# Fitting a minibinder to a helical face of a DUF2508 protein

This site, on a DUF2508 domain-containing protein from an Oscillospiraceae bacterium, mixes exposed hydrocarbon with acidic and basic side chains. A binder has to cover the greasy parts without stranding the charges around them.

Target sequence: MEGILKNIKFFTKERENQEAIEQYREILLDLERLRTQIEQVDSNFNMATDEDLVESYIYEANALAARYRFLLREAKEQKSRLGKAAFFVGTTGE

Starting minibinder: DKIKKLIKLAQEAIEALKNGDEDQVVLIKKVADALDPDDSDPLVREILKLIKKLIKKMEDDDDDDDDEVEILAFELRLYLKFFIIVLEKKMQ

Folding the sequences together gives this model.
Amino acid sequence: MEGILKNIKFFTKERENQEAIEQYREILLDLERLRTQIEQVDSNFNMATDEDLVESYIYEANALAARYRFLLREAKEQKSRLGKAAFFVGTTGE
Amino acid sequence: DKIKKLIKLAQEAIEALKNGDEDQVVLIKKVADALDPDDSDPLVREILKLIKKLIKKMEDDDDDDDDEVEILAFELRLYLKFFIIVLEKKMQ
Repeated sequence: MEGILKNIKFFTKERENQEAIEQYREILLDLERLRTQIEQVDSNFNMATDEDLVESYIYEANALAARYRFLLREAKEQKSRLGKAAFFVGTTGE
Repeated sequence: DKIKKLIKLAQEAIEALKNGDEDQVVLIKKVADALDPDDSDPLVREILKLIKKLIKKMEDDDDDDDDEVEILAFELRLYLKFFIIVLEKKMQ
């Protein structure tokens, strides 16, 4: 019984580490997609001549910037968690 | 004349922010100095707020802040472009 429980906890920890790595990669992919959207808004703004359209791009930029800041915080937090996991992996994965 | 000078200064700041020029801090400070800090215009207040935040982050030599500097510079560029449109309307 006890050895089975220790093995289950070990495999659960390894799966949690893999899930954390995948989550970090997903955040980085979302940041890259958002950067592309930010560049598109900048380009659209430069081509716009109508005041209402220009104002709409300002609001779009504000929304994108807010989402970008949120994902930056998530990425930094997740990177810190991976630093702890990489420390454990580093002692075994040399 | 003052409006035209402010438009030119804003245009120079926008280009410096886009290119990441070494003089971008000097140029955005000049924009802030040309603006009235007691102005009740929400656009002027937002520009001054962004400039203050951007300068603080640029003076912080933490590499982790480079992405935050980039997004603040993007926001400031768009607000300055909008400000130029508003100023050009006032000249008409």

All structures and binding effects here are predicted by computation, not measured. The binder initially docks mainly through its fourth helix. Each mutant is made from, and compared with, the working design, meaning the best binder so far.

## 1. p.Ile71Val + p.Phe74Ile

Under these mutations, predicted binding is worse. Binder Val71 keeps target Ala65 and Tyr68 but trades Arg69 for Ile38, while Ile74 no longer reaches target Ala61. The smaller pair probably fills this surface less well.

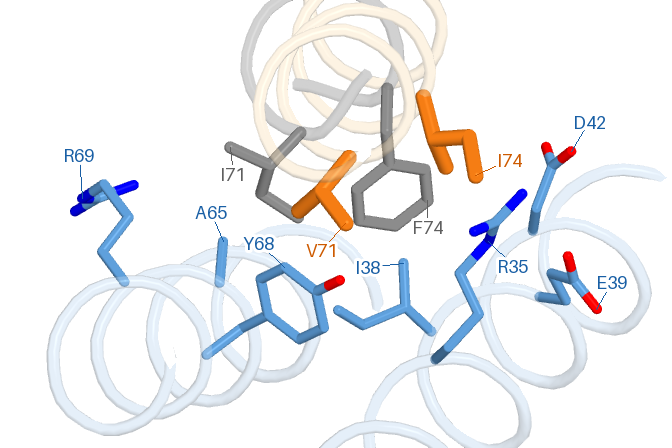
p.Ile71Val + p.Phe74Ile near target Ile38, Asp42, Ala65, Tyr68 and Arg69, with old side chains gray, new ones orange and target residues blue. Dashes in these pictures mark polar contacts in a single prediction; some don't hold up in repeat predictions, and the text doesn't count them.

## 2. p.Tyr79Ile

With this mutation, the binder is expected to bind less strongly. Binder Tyr79 lies against target Ile58 and hydrogen-bonds to Asn62, which an isoleucine side chain cannot do. The mutant has no reliable docked structure, so that explanation is an inference.

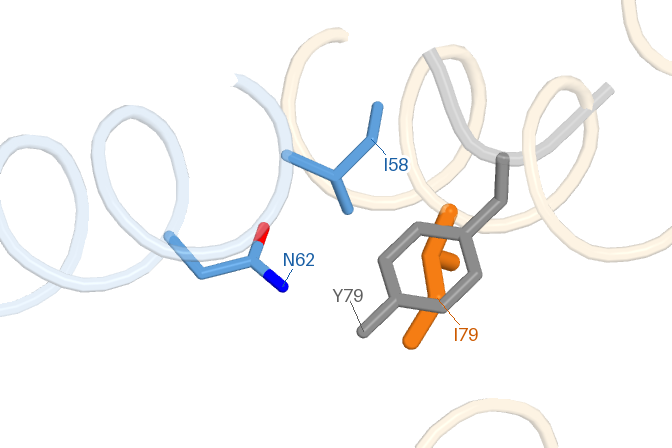
p.Tyr79Ile beside target Ile58 and Asn62.

## 3. p.Glu68Asp + p.Phe74Arg + p.Phe82Ile

The complex with this mutant is predicted to be far less tight, and its geometry is uncertain. Originally, binder Glu68 pairs with target Arg69, Phe74 covers target Ile38, Asp42 and Ala61, and Phe82 meets target Val54. Putting charge on a largely nonpolar patch is a plausible culprit, but is not isolated.

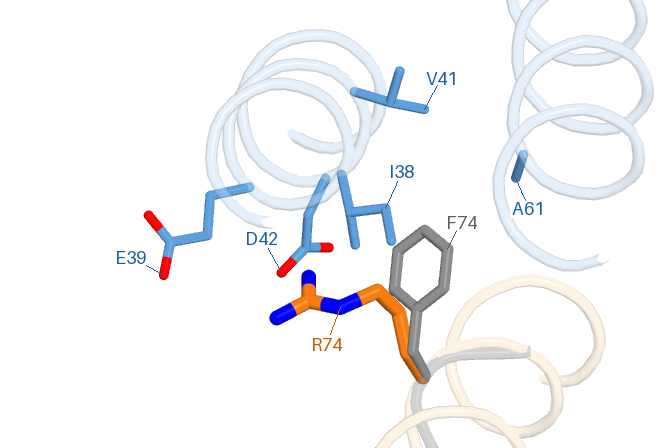
p.Phe74Arg overlaid on the working design's pose, near target Ile38, Asp42 and Ala61.

## 4. p.Asp67Thr + p.Arg77Glu

Swapping these in leaves a much weaker predicted binder, with no dependable docking. Binder Asp67 and Arg77 had formed salt bridges with target Arg35 and Asp42, respectively. Threonine removes the first charge, and glutamate probably turns the second attraction into repulsion.

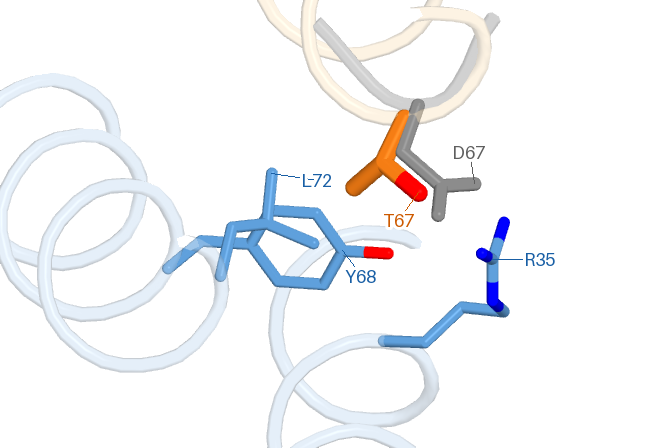
p.Asp67Thr overlaid on the working design's pose, near target Arg35, Tyr68 and Leu72.

## 5. p.Leu72Tyr

This mutant gives a predicted affinity gain. Binder Leu72 only grazes target Arg69, whereas the longer tyrosine rests against it. Binder Asp65 also gains a salt bridge to target Lys76. A side chain that can engage the arginine seems useful, and Tyr72 joins the working design.

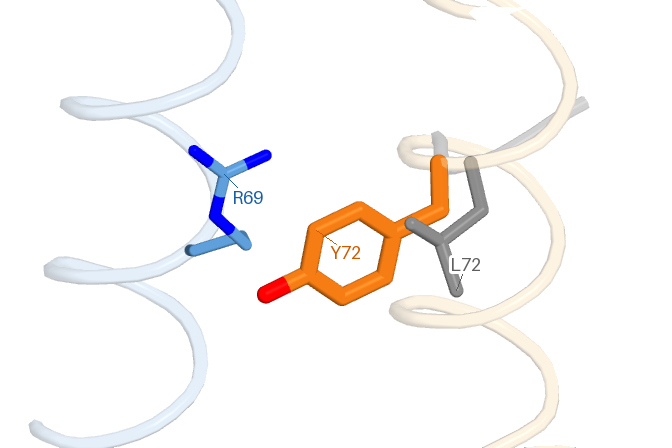
p.Leu72Tyr beside target Arg69.

## 6. p.Gln24Ala + p.Phe74Met + p.Phe82Leu

Under these mutations, modelled binding is worse. Binder position 24 stays off the interface, Met74 keeps target Ile38 and Ala61 but loses Asp42, and Leu82 retains target Val54 and Ile58. Since the replacements remain hydrophobic, ring size and shape may be what is missing.

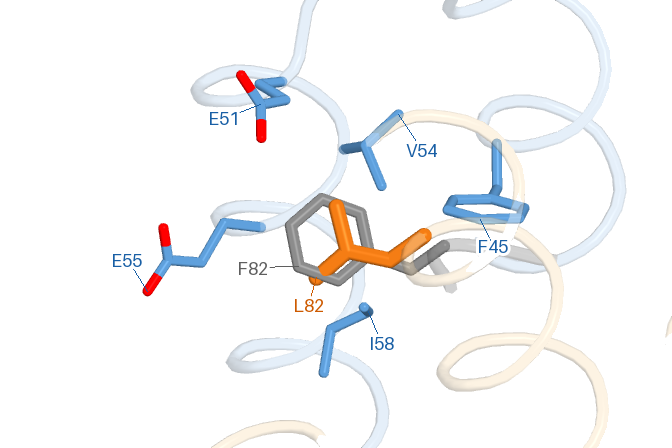
p.Phe82Leu near target Phe45, Val54 and Ile58.

## 7. p.Asp67Asn + p.Leu78Tyr + p.Phe82Ile

Mutated this way, the binder is expected to bind far less strongly, and it cannot be placed with confidence. Beforehand, binder Asp67 touches target Leu72, Leu78 nestles against target Phe45 and Ile58, and Phe82 covers target Val54 and Ile58. Tyrosine may crowd that hydrophobic patch, though the other mutations could contribute.

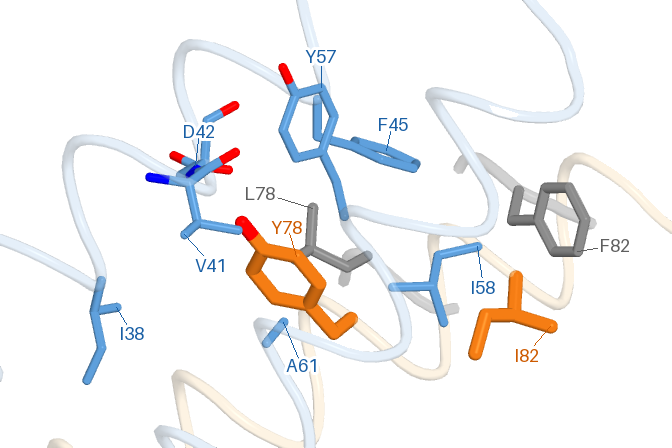
p.Leu78Tyr + p.Phe82Ile near target Asp42, Phe45, Ile58 and Ala61.

## 8. p.Asp64Gln + p.Tyr72Gln + p.Lys89Asn

This complex is predicted to be less tight than the working design's. Binder Gln64 gains a backbone hydrogen bond to target Lys76, but Gln72 hardly reaches target Arg69, and Asn89 reduces the salt bridge with target Glu51 to a hydrogen bond. Binder Tyr79 also loses packing against target Asn62. The losses apparently outweigh the gain.

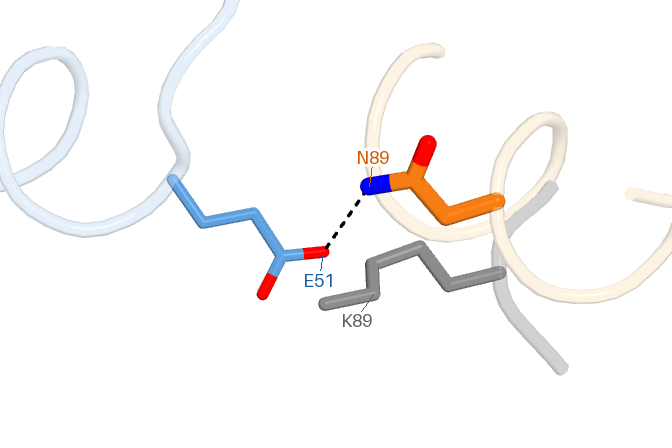
p.Lys89Asn beside target Glu51.

## 9. p.Asp67Glu + p.Glu75Gln

Swapping these in leaves a stronger predicted binder. Binder Glu67 keeps the contact with target Leu72. Gln75 stays against target Ala65 and replaces a salt bridge to Arg69 with hydrogen bonds to both Arg69 and Asn62. An amide can donate as well as accept, which may suit this spot, but neither mutation is tested alone. Both carry forward.

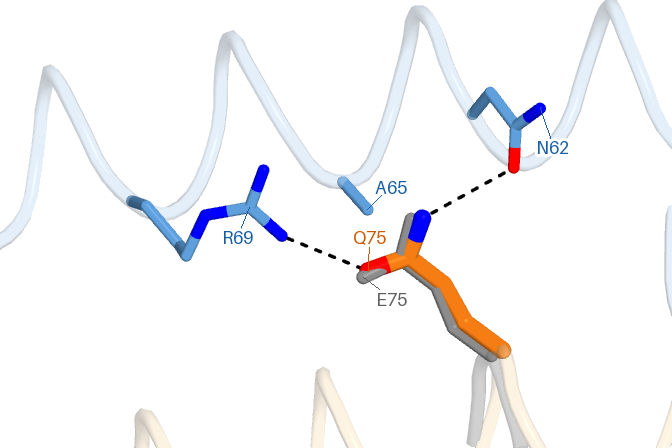
p.Glu75Gln among target Asn62, Ala65 and Arg69.

## 10. p.Ile71Glu + p.Phe74Arg

This mutant gives a large predicted affinity loss. Binder Glu71 pairs with target Arg35 but leaves Ala65, and binder Glu70 loses its own bridge to that arginine. Arg74 gives up target Asp42 and Ala61 and brings positive charge close to Arg35. New salt bridges seem a poor exchange for nonpolar packing here.

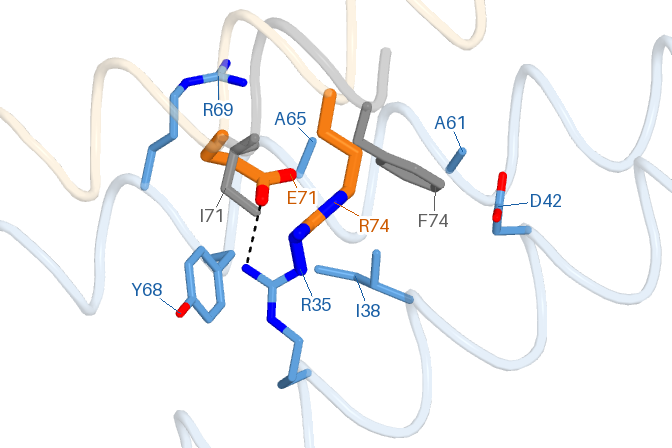
p.Ile71Glu + p.Phe74Arg near target Arg35, Ile38, Ala61, Ala65 and Tyr68.

## 11. p.Ile85Val

Under this mutation, computed binding is worse. Binder Ile85 reaches target Val54, while valine, one carbon smaller, makes no lasting contact. That lost packing is the likely cost.

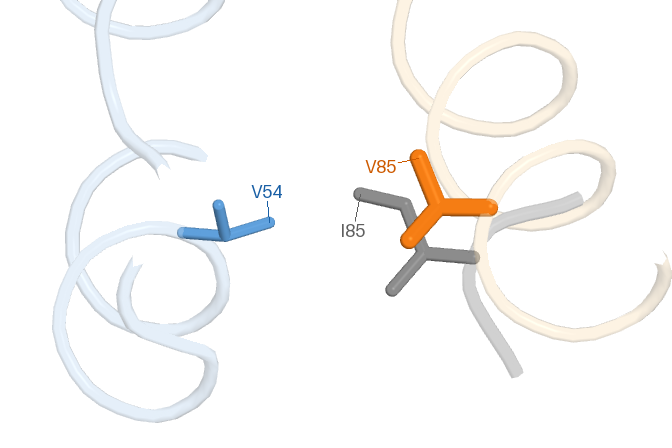
p.Ile85Val near target Val54.

## 12. p.Tyr79Trp + p.Lys81Leu

With these mutations, the binder is expected to bind about as strongly. Binder Trp79 preserves the contacts with target Ile58 and Asn62, hydrogen bond included, and adds Tyr59. Leu81 keeps target Phe45 but forfeits lysine's salt bridge to Asp42 and hydrogen bond to Asn46. Gains and losses may cancel, and neither mutation is kept.

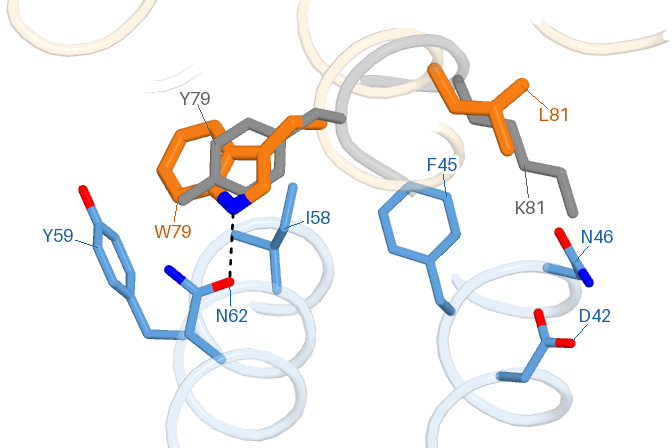
p.Tyr79Trp + p.Lys81Leu near target Asp42, Phe45, Asn46, Ile58, Tyr59 and Asn62.

## 13. p.Glu68Asp + p.Leu78Ile

The predicted complex is less tight. Binder position 68 only brushes the target with either acid, while Ile78 keeps target Phe45 and adds Ile58 and Ala61. These contacts do not explain the decline.

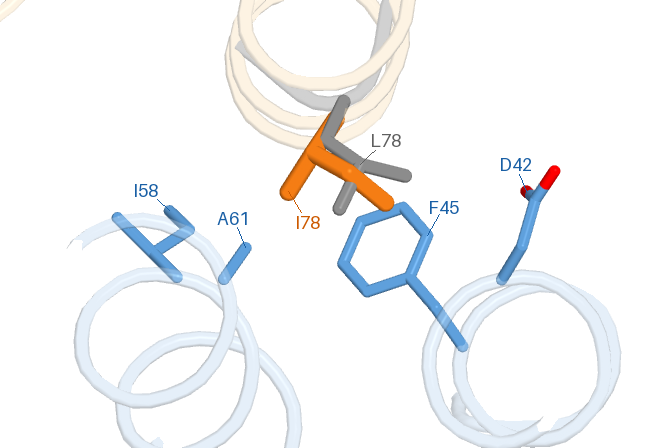
p.Leu78Ile near target Phe45, Ile58 and Ala61.

## 14. p.Arg77Pro + p.Phe82Leu + p.Ile85Pro

Swapping these in leaves a weaker predicted binder. Binder Pro77 loses the salt bridge to target Asp42, Pro85 loses target Val54, and Leu82 keeps only target Ile58. The bridge from binder Lys89 to target Glu51 also disappears. Proline lacks a backbone NH and probably distorts the binding helix.

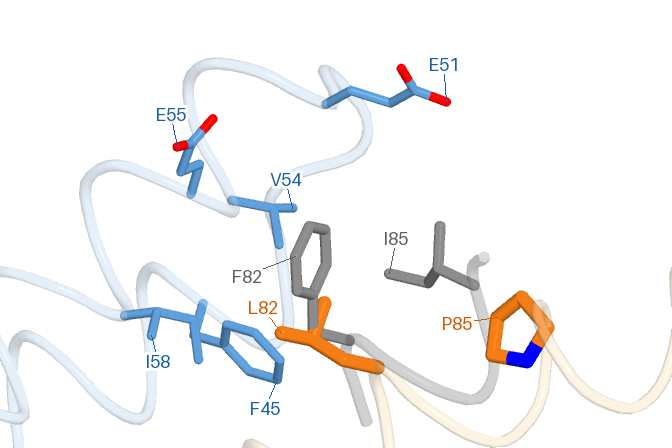
p.Phe82Leu + p.Ile85Pro near target Phe45, Glu51, Val54 and Ile58.

## 15. p.Asp1Ser + p.Tyr72Thr + p.Ile85Val

This mutant gives a predicted affinity gain. Binder Ser1 is off the interface, Thr72 keeps tyrosine's hydrogen bond to target Arg69 without the packing, and Val85 leaves target Val54 and just skims Phe45.

The binder's third helix now joins in, with Leu43 against target Glu55 and Tyr59, and Glu46 hydrogen-bonded to that tyrosine. Meanwhile, binder Gln75 loses its bond to target Asn62, and Tyr79 leaves target Ile58. A shift in docking may explain the gain. All three mutations carry forward, although p.Ile85Val alone was unfavorable.

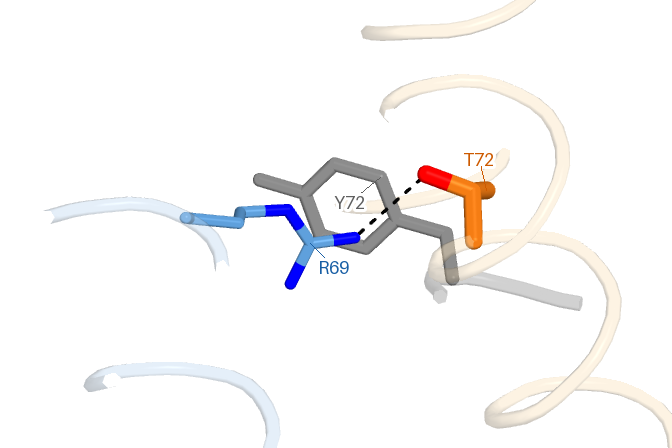
p.Tyr72Thr beside target Arg69.

## 16. p.Asp33Lys + p.Lys57Ile + p.Phe74Pro

Under these mutations, predicted binding is far worse. Binder position 33 makes no contact. Ile57 removes a positive charge near target Arg69, but binder Lys53 now approaches it instead. Pro74 scarcely touches target Ile38 and abandons Asp42 and Ala61, and the third helix loses its contacts with target Glu55 and Tyr59. Replacing a large ring with a helix breaker probably dominates.

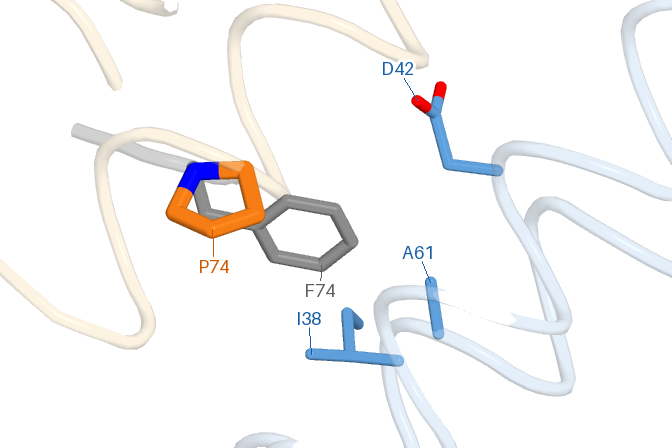
p.Phe74Pro near target Ile38, Asp42 and Ala61.

## 17. p.Gln11Lys

With this mutation, the binder is expected to bind about as strongly. Neither side chain at this position in the binder's first helix holds a contact with the target. The working design keeps Gln11.

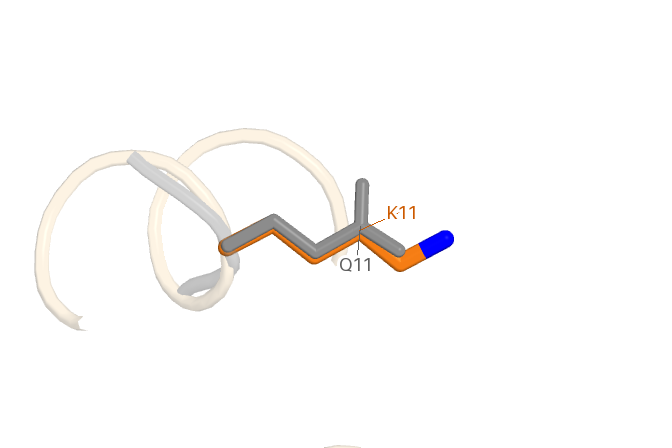
p.Gln11Lys, with no target residue close enough to draw.

## 18. p.Tyr79His

This complex is predicted to be far less tight. Binder His79 touches target Ile58 but loses tyrosine's packing and hydrogen bond with Asn62. Binder Leu43 and Glu46 also let go of target Tyr59. Taken with the isoleucine and tryptophan mutants, this suggests that the position needs a long aromatic side chain able to hydrogen-bond to target Asn62.

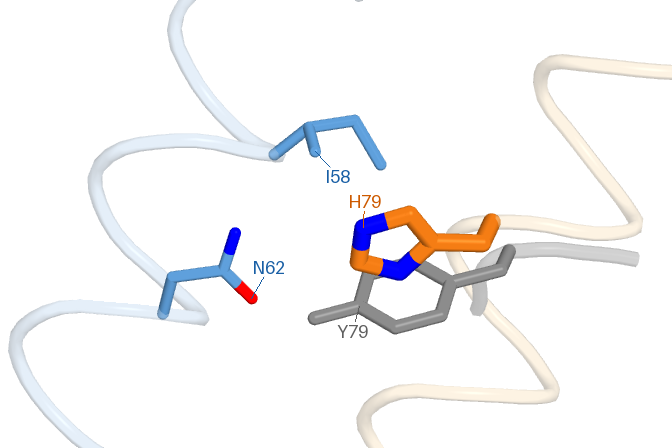
p.Tyr79His beside target Ile58 and Asn62.

## What this target wants from a binder

The best design overall is mutant 15, which differs from the start by p.Asp1Ser + p.Asp67Glu + p.Leu72Thr + p.Glu75Gln + p.Ile85Val. It has a confidently modelled interface and far better predicted binding than the starting binder.

Final sequence: SKIKKLIKLAQEAIEALKNGDEDQVVLIKKVADALDPDDSDPLVREILKLIKKLIKKMEDDDDDDDEEVEITAFQLRLYLKFFIVVLEKKMQ

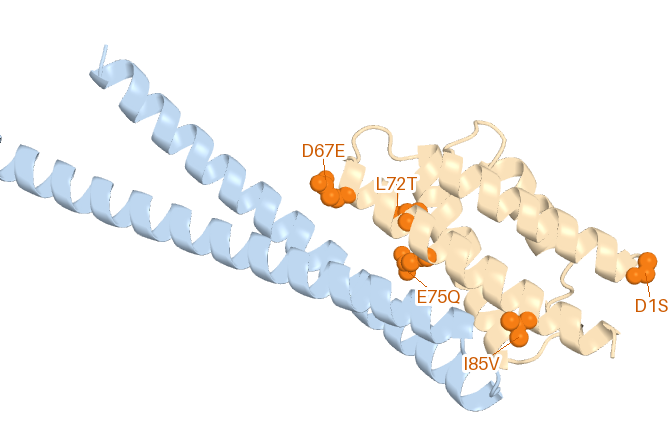
The final complex, with the target pale blue, the binder pale orange and side chains that differ from the start as orange spheres.

The predictions favor a hydrophobic stripe along the binder's fourth helix: Ile71 against target Ala65 and Tyr68, Phe74 over target Ile38 and Ala61, and Leu78 and Phe82 against target Phe45 and Ile58. Every mutant altering one of these fares worse, though always with other mutations present. Binder position 79 appears to need tyrosine, or possibly tryptophan, to engage target Asn62.

Beside the stripe, the models favor hydrogen-bonding side chains facing target Arg69, such as binder Thr72 and Gln75, with third-helix Leu43 and Glu46 meeting target Tyr59. Complementary charges line the rim: binder Asp65, Glu68 and Glu70 pair with target Lys76, Arg69 and Arg35, while binder Lys81 and Lys89 pair with target Asp42 and Glu51.

The predictions argue against putting charge into the stripe, shrinking its aromatic residues, placing an acid opposite target Asp42, or introducing proline into the binding helix.